The site on this DUF1684 domain-containing protein poses a mixed chemical problem. Acidic and polar side chains, many of them on loops, lie beside tyrosines, a tryptophan and other nonpolar groups. A binder has to cover the greasy surfaces while compensating the polar groups for any water it displaces.

The target sequence: MNSKMKQNLVLVADNDKLIKFRKEKDKHWKEDEQSPLTEEQKKTFKRLNYFLPNPDLRFELPLLTDIPDLGKQVVIKTTGGDEQVYKRAGKIRFKVDGKEIETIVFEDPEVEQFQYYLLFKDKTTGKETYENGRMLQIEKKGDKLVVDFNYCYNPYSSYNDNWDCPITPKENTLNVEINAGEKKFI

The starting binder, a nanobody of 119 residues: ELQLVESGGGLVQAGGSLTVSCAASGFAVSDYSMGWSRQAPGKERELVAAIYKAGSTYFADTVKGRFTISRDNAKNTLYLQMNSLKPEDTAMYYCAKIVVRLNVPVLNWGQGTQVTVSG

This is the structural model for those sequences.
Amino acid sequence: MNSKMKQNLVLVADNDKLIKFRKEKDKHWKEDEQSPLTEEQKKTFKRLNYFLPNPDLRFELPLLTDIPDLGKQVVIKTTGGDEQVYKRAGKIRFKVDGKEIETIVFEDPEVEQFQYYLLFKDKTTGKETYENGRMLQIEKKGDKLVVDFNYCYNPYSSYNDNWDCPITPKENTLNVEINAGEKKFI
Amino acid sequence: ELQLVESGGGLVQAGGSLTVSCAASGFAVSDYSMGWSRQAPGKERELVAAIYKAGSTYFADTVKGRFTISRDNAKNTLYLQMNSLKPEDTAMYYCAKIVVRLNVPVLNWGQGTQVTVSG
């Protein structure tokens, strides 16, 4: 197997993993008792709406800790008028269409497992994507963060009024289009 | 400060009825999705009933048709009416405010009230 064929097989496997994940999520949303959808929504639900897979929007990045409020609590407003407390874990830096982008990475002190999260708005927000921003769970791979926007998702508040979810802070607005992941729920 | 205080638990014979209640302070029960979870000895905690902010309800298959959920906004209190009780319903019952943090549902619970069904 030559190196070009092996590289193509890796790319196909990555897309297959993403598509399988999306199909499994669609099944969970339609069938699971714990689904964020209402019973009425489940009756007509077929699939979530997504951008096509975009391999250029997957990054492996160091967590940068040169921010003034590292580790300090941040109060984030919610769609229901409440507040939630998160922590600033650092920042990430990457390029989209030749533009350098920087944004804050959050930790959630209220969940049992430490995870890094991105809450972001971008130039698609309120157009192709949910008006209060999207979320991304960031995975670690050794000393780096895997930031794959193909897995970014809508808050539950995008589906119906049963959910009170955090609203992406203005400071987390990316001045580019992030054409990957979940699109507006219809 | 947010507080949830469950009460009304006790011992009841199989086939009987019991209402448990949850007094809330620090927030209005009408403004949030609220629910009841239970945990039997050696079992995982399970959500058995919810009343969502928009007013629709959820019931686990194991309690459908036997349990009802309601809230009294003037008293800021959530109720679970349990009818046709079975020994399998024996558990600690917890009132919960349902909060979603980054699409992880987090239930802020009270201390619980014990329901024991004999026979």

All structures and binding effects here are computed predictions, and experiments might show otherwise. Residues are numbered sequentially along each chain, without an antibody numbering scheme. Each round made one substitution in the best design so far, within the binding loops known as CDRs.

## Round 1: Asn103 to phenylalanine

Phenylalanine in place of Asn103, in the binder's CDR3, appeared to impair predicted binding. The asparagine had rested against the target's Tyr153, Pro155 and Tyr156 and hydrogen-bonded to the backbone of Asn154 and Tyr156. The variant could not be placed reliably on the target. A phenyl ring cannot replace an amide's hydrogen bonds, which may explain the loss.

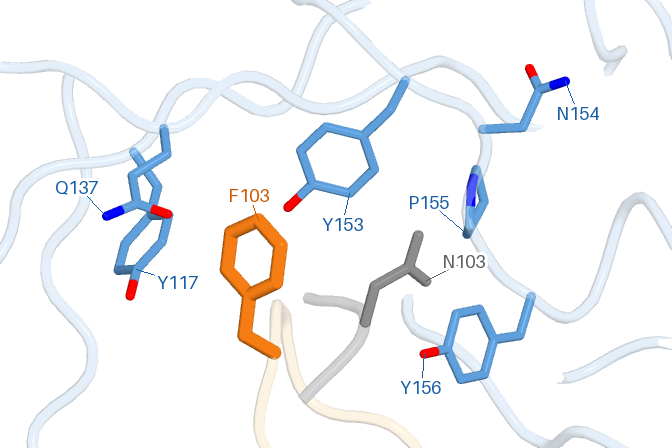
Phenylalanine (orange) in place of Asn103 (gray), with target residues including Tyr153, Asn154, Pro155 and Tyr156 in blue. Throughout, dashed lines are the polar contacts of just the one model drawn; the description keeps to bonds found in a majority of the models.

## Round 2: Arg101 to valine

With valine in place of Arg101 in CDR3, modelled binding probably deteriorated. Arginine had formed a salt bridge with the target's Asp108, hydrogen-bonded to the Val85 backbone and lain against Gln84, Tyr86 and Glu110. No dependable pose emerged for valine, which presumably lacked the reach and charge for this role.

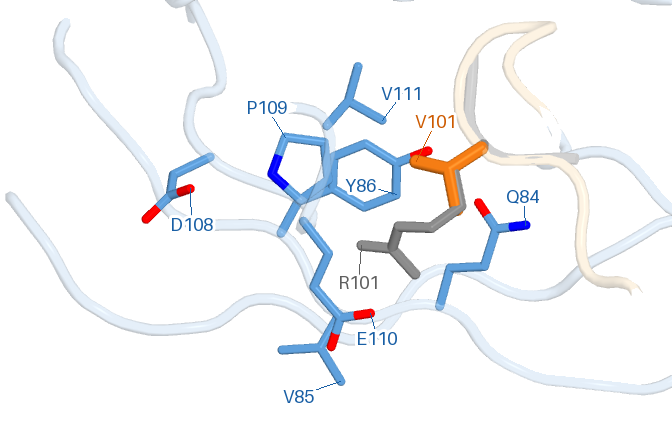
Valine in place of Arg101, with the target's Gln84, Val85, Tyr86, Asp108 and Glu110.

## Round 3: Ile98 to asparagine

Predicted binding deteriorated after asparagine was put in place of Ile98. This CDR3 isoleucine had made no consistent contact with the target, and the variant's pose was uncertain, so contacts did not explain the result. A nonpolar side chain here may help hold the loop in shape.

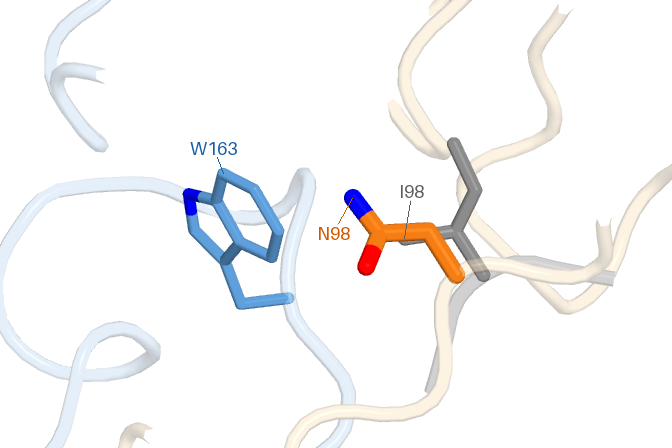
Asparagine in place of Ile98, with the target's Trp163.

## Round 4: Leu102 to isoleucine

Isoleucine in place of Leu102 was predicted to leave the nanobody about as able to bind. Both CDR3 side chains nestled against the target's Tyr86, Tyr117, Leu119 and Met135. Isoleucine gave up a contact with the target's Asp108, while the binder's Arg101 gained one. This largely nonpolar patch seemed to accept either isomer, and leucine stayed.

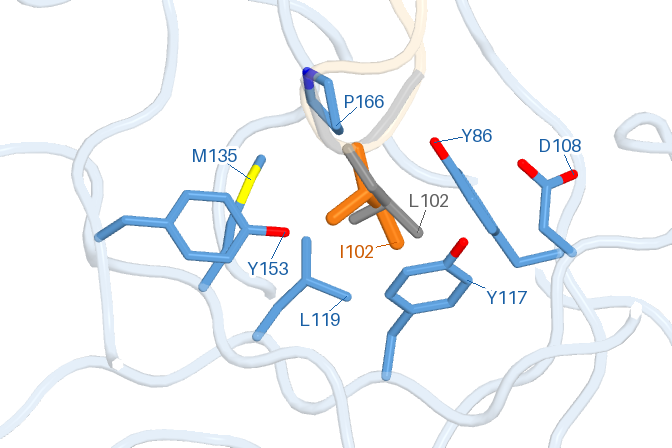
Isoleucine in place of Leu102, with the target's Tyr86, Asp108, Tyr117, Leu119 and Met135.

## Round 5: Asn103 to tyrosine

Relative to the best design so far, still the starting one, tyrosine in place of Asn103 lowered computed affinity. As with phenylalanine, the variant had no trustworthy pose. Tyrosine can hydrogen-bond, but its hydroxyl sits at the far end of a bulky ring, probably ill placed for the target backbone that asparagine had engaged.

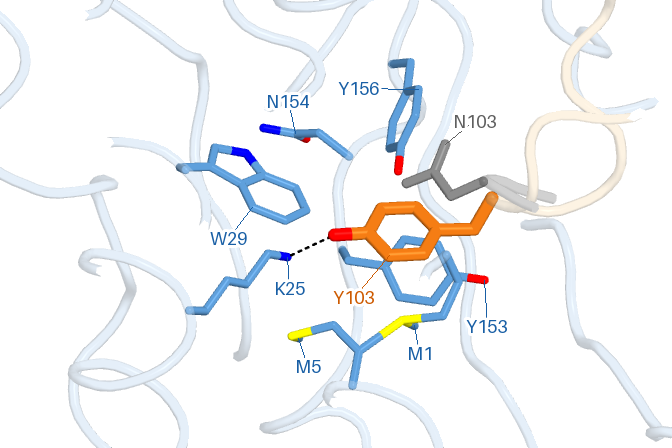
Tyrosine in place of Asn103, with target residues including Trp29, Tyr153, Asn154 and Tyr156.

## Round 6: Leu102 to methionine

Methionine in place of Leu102: a better predicted binder, and the new best design so far. Methionine kept the contacts with the target's Tyr86, Tyr117, Leu119 and Met135, dropped Asp108, and hydrogen-bonded through its backbone to Tyr153. Its flexible, unbranched chain may fit this patch better than branched leucine or isoleucine.

Elsewhere, the binder's Ala54 picked up the target's Asp161, while the binder's Lys97 lost a salt bridge to the target's Asp82, and the binder's Val100 lost touch with the target's Cys165.

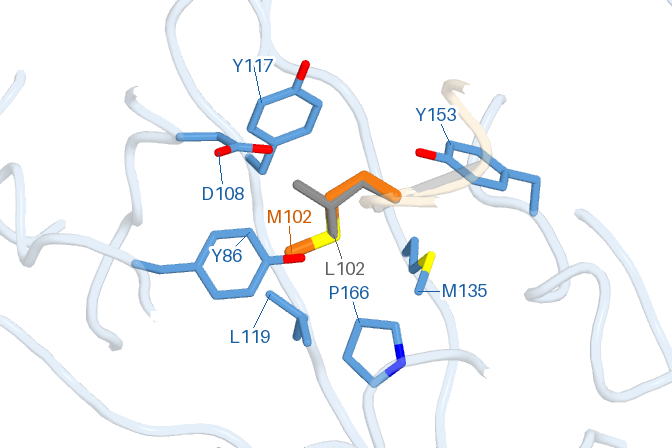
Methionine in place of Leu102, with the target's Tyr86, Tyr117, Leu119, Met135 and Tyr153.

## Round 7: Tyr52 to valine

Valine in place of Tyr52, in CDR2, appeared to weaken modelled binding. Tyrosine had leaned on the target's Asn162 and Trp163, whereas valine reached only Asn162. The binder's Ala54 and Ser56 also lost their respective links to the target's Asp161 and Asn162. The broad ring may both cover the tryptophan and steady its own loop.

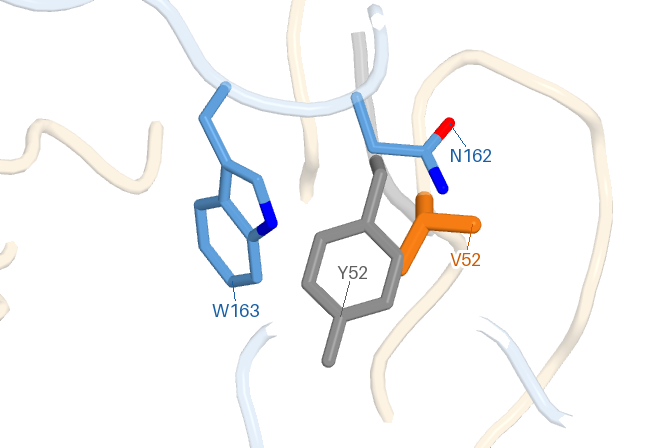
Valine in place of Tyr52, with the target's Asn162 and Trp163.

## Round 8: Ala54 to leucine

For the variant with leucine in place of Ala54 in CDR2, predicted binding probably persisted unchanged. Leucine touched the target's Asp161 and Asn162, as alanine had, and its backbone hydrogen-bonded to Asn162. Salt bridges to the target's Glu33 and Asp82 appeared elsewhere, but hydrogen bonds from the binder's Ser56 and Tyr58 disappeared. Gains and losses may have cancelled, and alanine was retained.

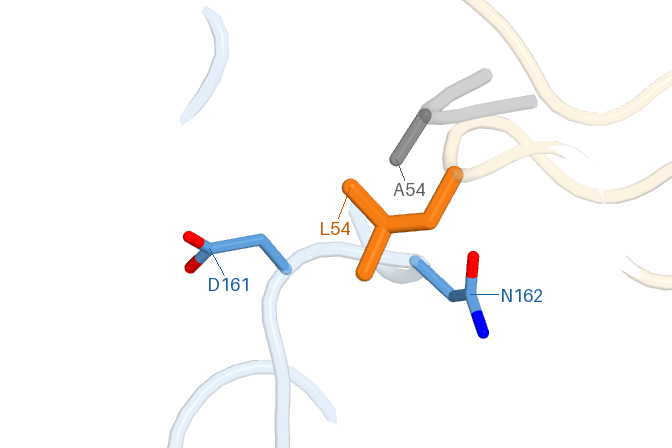
Leucine in place of Ala54, with the target's Asp161 and Asn162.

## Round 9: Lys53 to arginine

Computed binding improved with arginine in place of Lys53, and this CDR2 substitution was carried forward alongside Met102. Lysine had hydrogen-bonded to the backbone of the target's Gly80, while arginine settled against Asn162 and Asp164. Both side chains are positive, so the gain plausibly came from shape, with the flat guanidinium group offering more surface to this acidic loop.

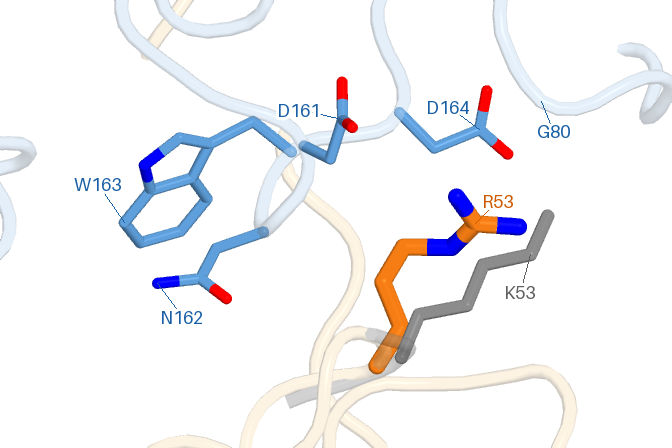
Arginine in place of Lys53, with the target's Gly80, Asn162, Trp163 and Asp164.

## Round 10: Met102 to leucine

Leucine in place of Met102 was predicted to leave the nanobody less able to bind, so methionine stayed. Both residues met the same nonpolar patch and made the same backbone hydrogen bond to the target's Tyr153. The contacts therefore did not explain the difference, although it agreed with round 6 and suggested a subtle matter of fit.

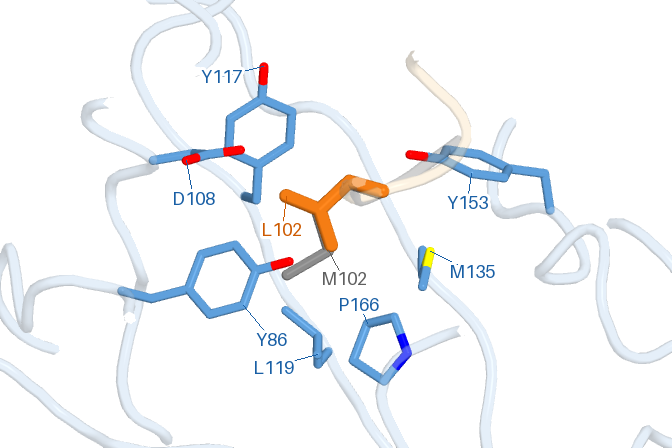
Leucine in place of Met102, with the target's Tyr86, Tyr117, Leu119, Met135 and Tyr153.

## Round 11: Arg101 to tyrosine

Against the best design so far, tyrosine in place of Arg101 lowered predicted affinity sharply. Tyrosine preserved the hydrogen bond to the target's Val85 backbone and still touched Tyr86 and Asp108. Gone were the Asp108 salt bridge and the contacts with Gln84 and Glu110. A neutral ring seemed a poor substitute for a positive charge beside these carboxylates.

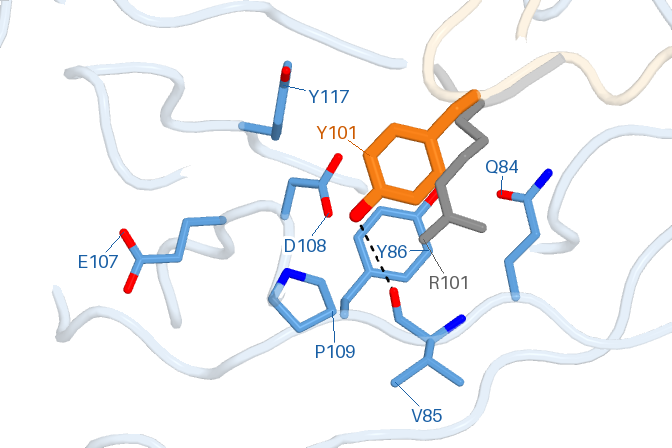
Tyrosine in place of Arg101, with the target's Gln84, Val85, Tyr86 and Asp108.

## Round 12: Gly55 to arginine

Arginine in place of Gly55: no real change in predicted binding. This CDR2 glycine had only grazed the target's Asn162, and arginine found no lasting partner, perhaps because it faced solvent. Shifts elsewhere, including a salt bridge from the binder's Arg101 to the target's Glu110, brought no net benefit. Glycine was kept.

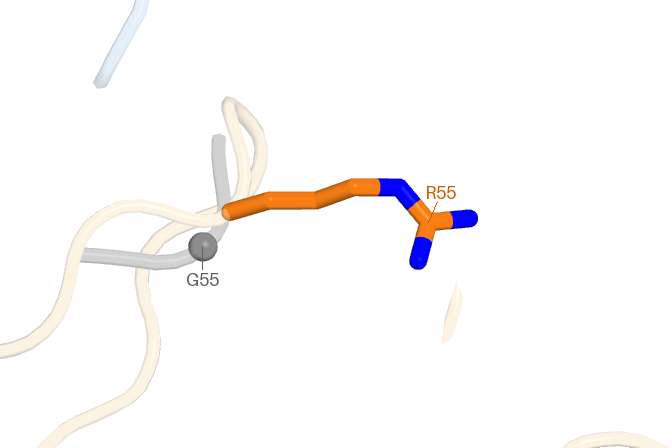
Arginine in place of Gly55, with no target residue near enough to be drawn.

## Round 13: Tyr58 to arginine

Arginine in place of Tyr58, in CDR2, appeared to have little effect on modelled binding and was not adopted. Tyrosine had lain against the target's Glu33 and Gln34, hydrogen-bonding to the latter. Arginine instead bonded to the target backbone at Glu33, Ser35 and Leu37. New hydrogen bonds must pay for displaced water, which may be why the trade came out even.

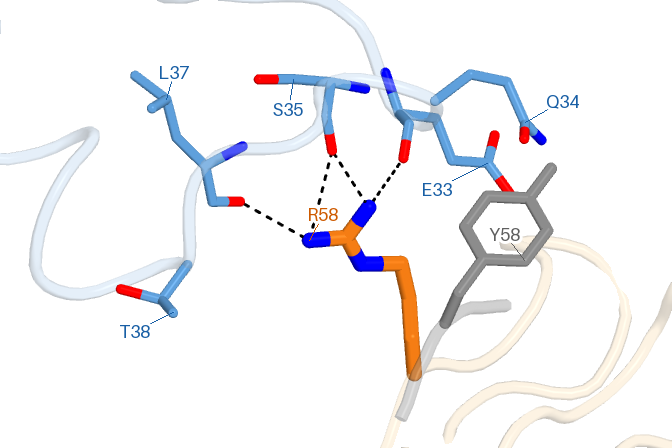
Arginine in place of Tyr58, with the target's Glu33, Gln34, Ser35 and Leu37.

## Round 14: Val99 to glycine

With glycine in place of Val99 in CDR3, computed binding probably held steady. Valine had merely brushed the target's Gln84, and glycine made no stable contact. The side chain seemed to contribute little, but removing it offered no advantage, so valine remained.

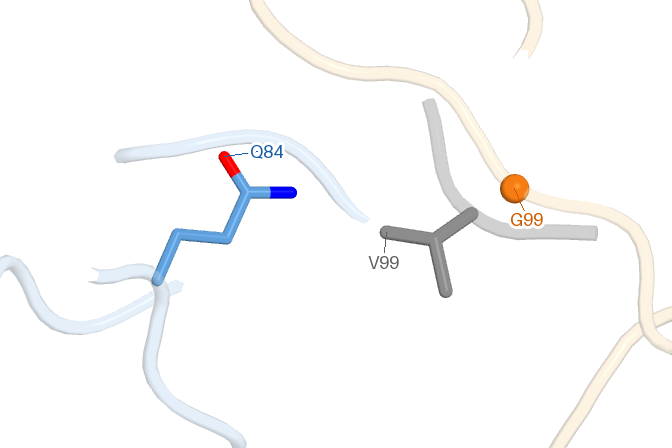
Glycine in place of Val99, with the target's Gln84.

## Round 15: Ser56 to aspartate

Predicted binding improved after aspartate was put in place of Ser56, and this CDR2 substitution joined the best design so far. Aspartate kept serine's hydrogen bond to the target's Asn162 and added close contact with both Asn162 and Thr38. The backbone of the binder's Ala54 also gained a hydrogen bond to that asparagine. Although the site is acidic overall, these immediate neighbours are neutral hydrogen-bond donors, which may suit a carboxylate.

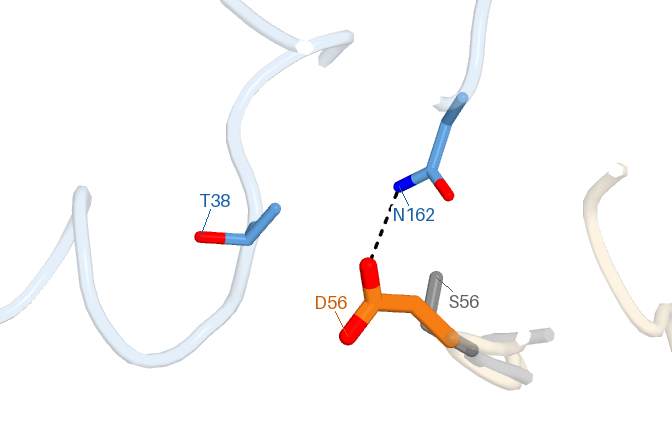
Aspartate in place of Ser56, with the target's Thr38 and Asn162.

## Round 16: Val100 to isoleucine

With the updated design as the baseline, isoleucine in place of Val100 kept expected affinity about level. Both CDR3 residues sat against the target's Tyr156 and Trp163 and hydrogen-bonded through their backbone to Gln84. The extra carbon reached no new partner, and valine stayed.

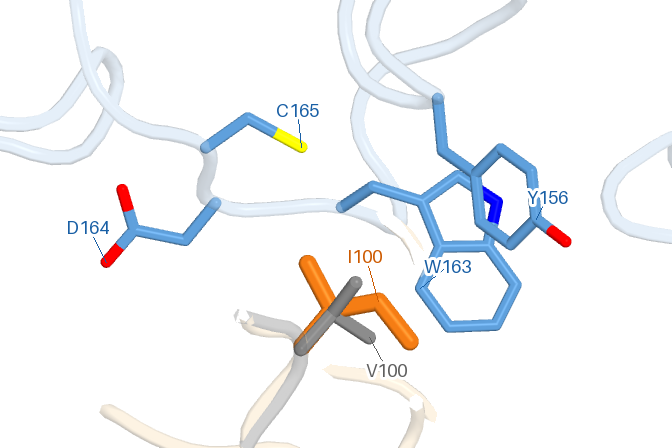
Isoleucine in place of Val100, with the target's Tyr156, Trp163, Asp164 and Cys165.

## Round 17: Arg101 to leucine

Leucine in place of Arg101 was predicted to leave the nanobody far less able to bind. Leucine still touched the target's Tyr86 and Asp108, but lost the salt bridge, the bond to the Val85 backbone and the contacts with Gln84 and Glu110. Together with valine and tyrosine, it pointed to a need for arginine's combination of length and charge.

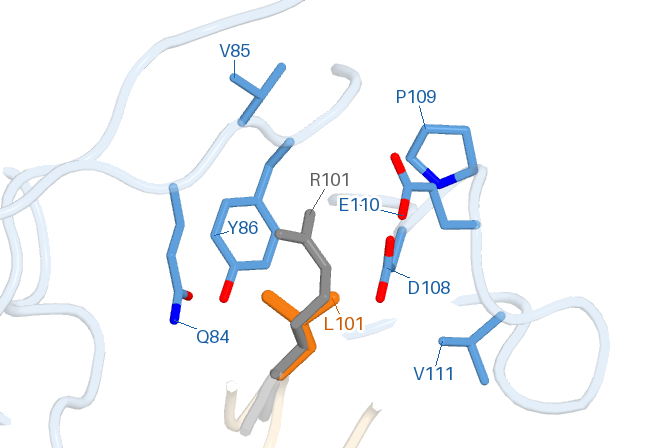
Leucine in place of Arg101, with the target's Gln84, Val85, Tyr86, Asp108 and Glu110.

## Round 18: Ala54 to serine

Serine in place of Ala54: a worse predicted binder. Serine hydrogen-bonded to the target's Asn162, but lost alanine's backbone bond to that residue and its contact with Asp161. The binder's Arg53 also left the target's Asn162 and Trp163 for Gly80. Since the larger leucine had been tolerated in an earlier design, polarity seemed a likelier cause than size.

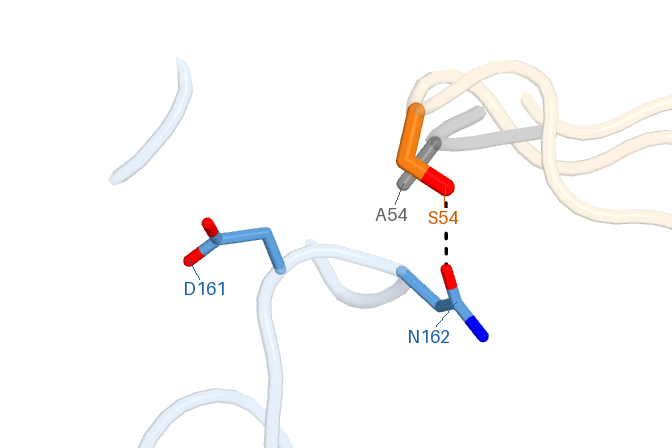
Serine in place of Ala54, with the target's Asp161 and Asn162.

## What this target wants

The best design overall carried arginine in place of Lys53, aspartate in place of Ser56 and methionine in place of Leu102. It was predicted to bind far better than the starting nanobody, with a confidently modelled interface.

Its sequence: ELQLVESGGGLVQAGGSLTVSCAASGFAVSDYSMGWSRQAPGKERELVAAIYRAGDTYFADTVKGRFTISRDNAKNTLYLQMNSLKPEDTAMYYCAKIVVRMNVPVLNWGQGTQVTVSG

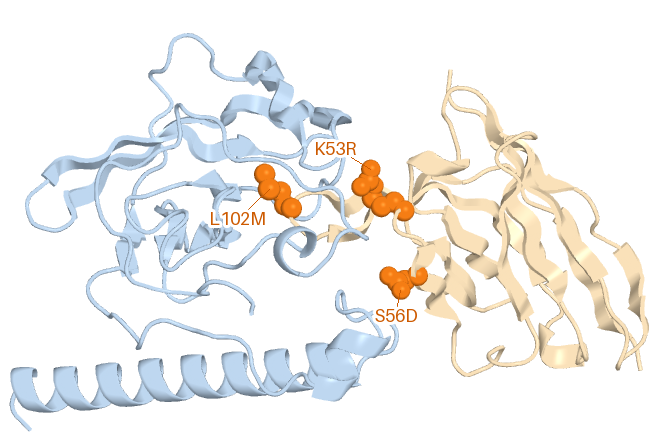
The whole final complex, with the target pale blue, the binder pale orange, and the binder's Arg53, Asp56 and Met102 side chains as orange spheres.

The predictions favor an interface built on binder positions 100 to 103 in CDR3. Valine or isoleucine suits position 100, against the target's Tyr156 and Trp163. Position 101 calls for arginine to pair with the target's Asp108, position 102 for flexible methionine on the nonpolar patch, and position 103 for a compact asparagine that can bond to the target backbone.

In CDR2, they favor surrounding the target's Asn162 with an aromatic ring at binder position 52, arginine at 53, a nonpolar residue at 54 and aspartate at 56. Positions 55, 58 and 99 tolerated the substitutions tried. The predictions argue most strongly against an uncharged residue at 101, and also against aromatic rings at 103, valine at 52, and polar replacements for the binder's Ala54 or Ile98, even though the latter made no consistent contact with the target.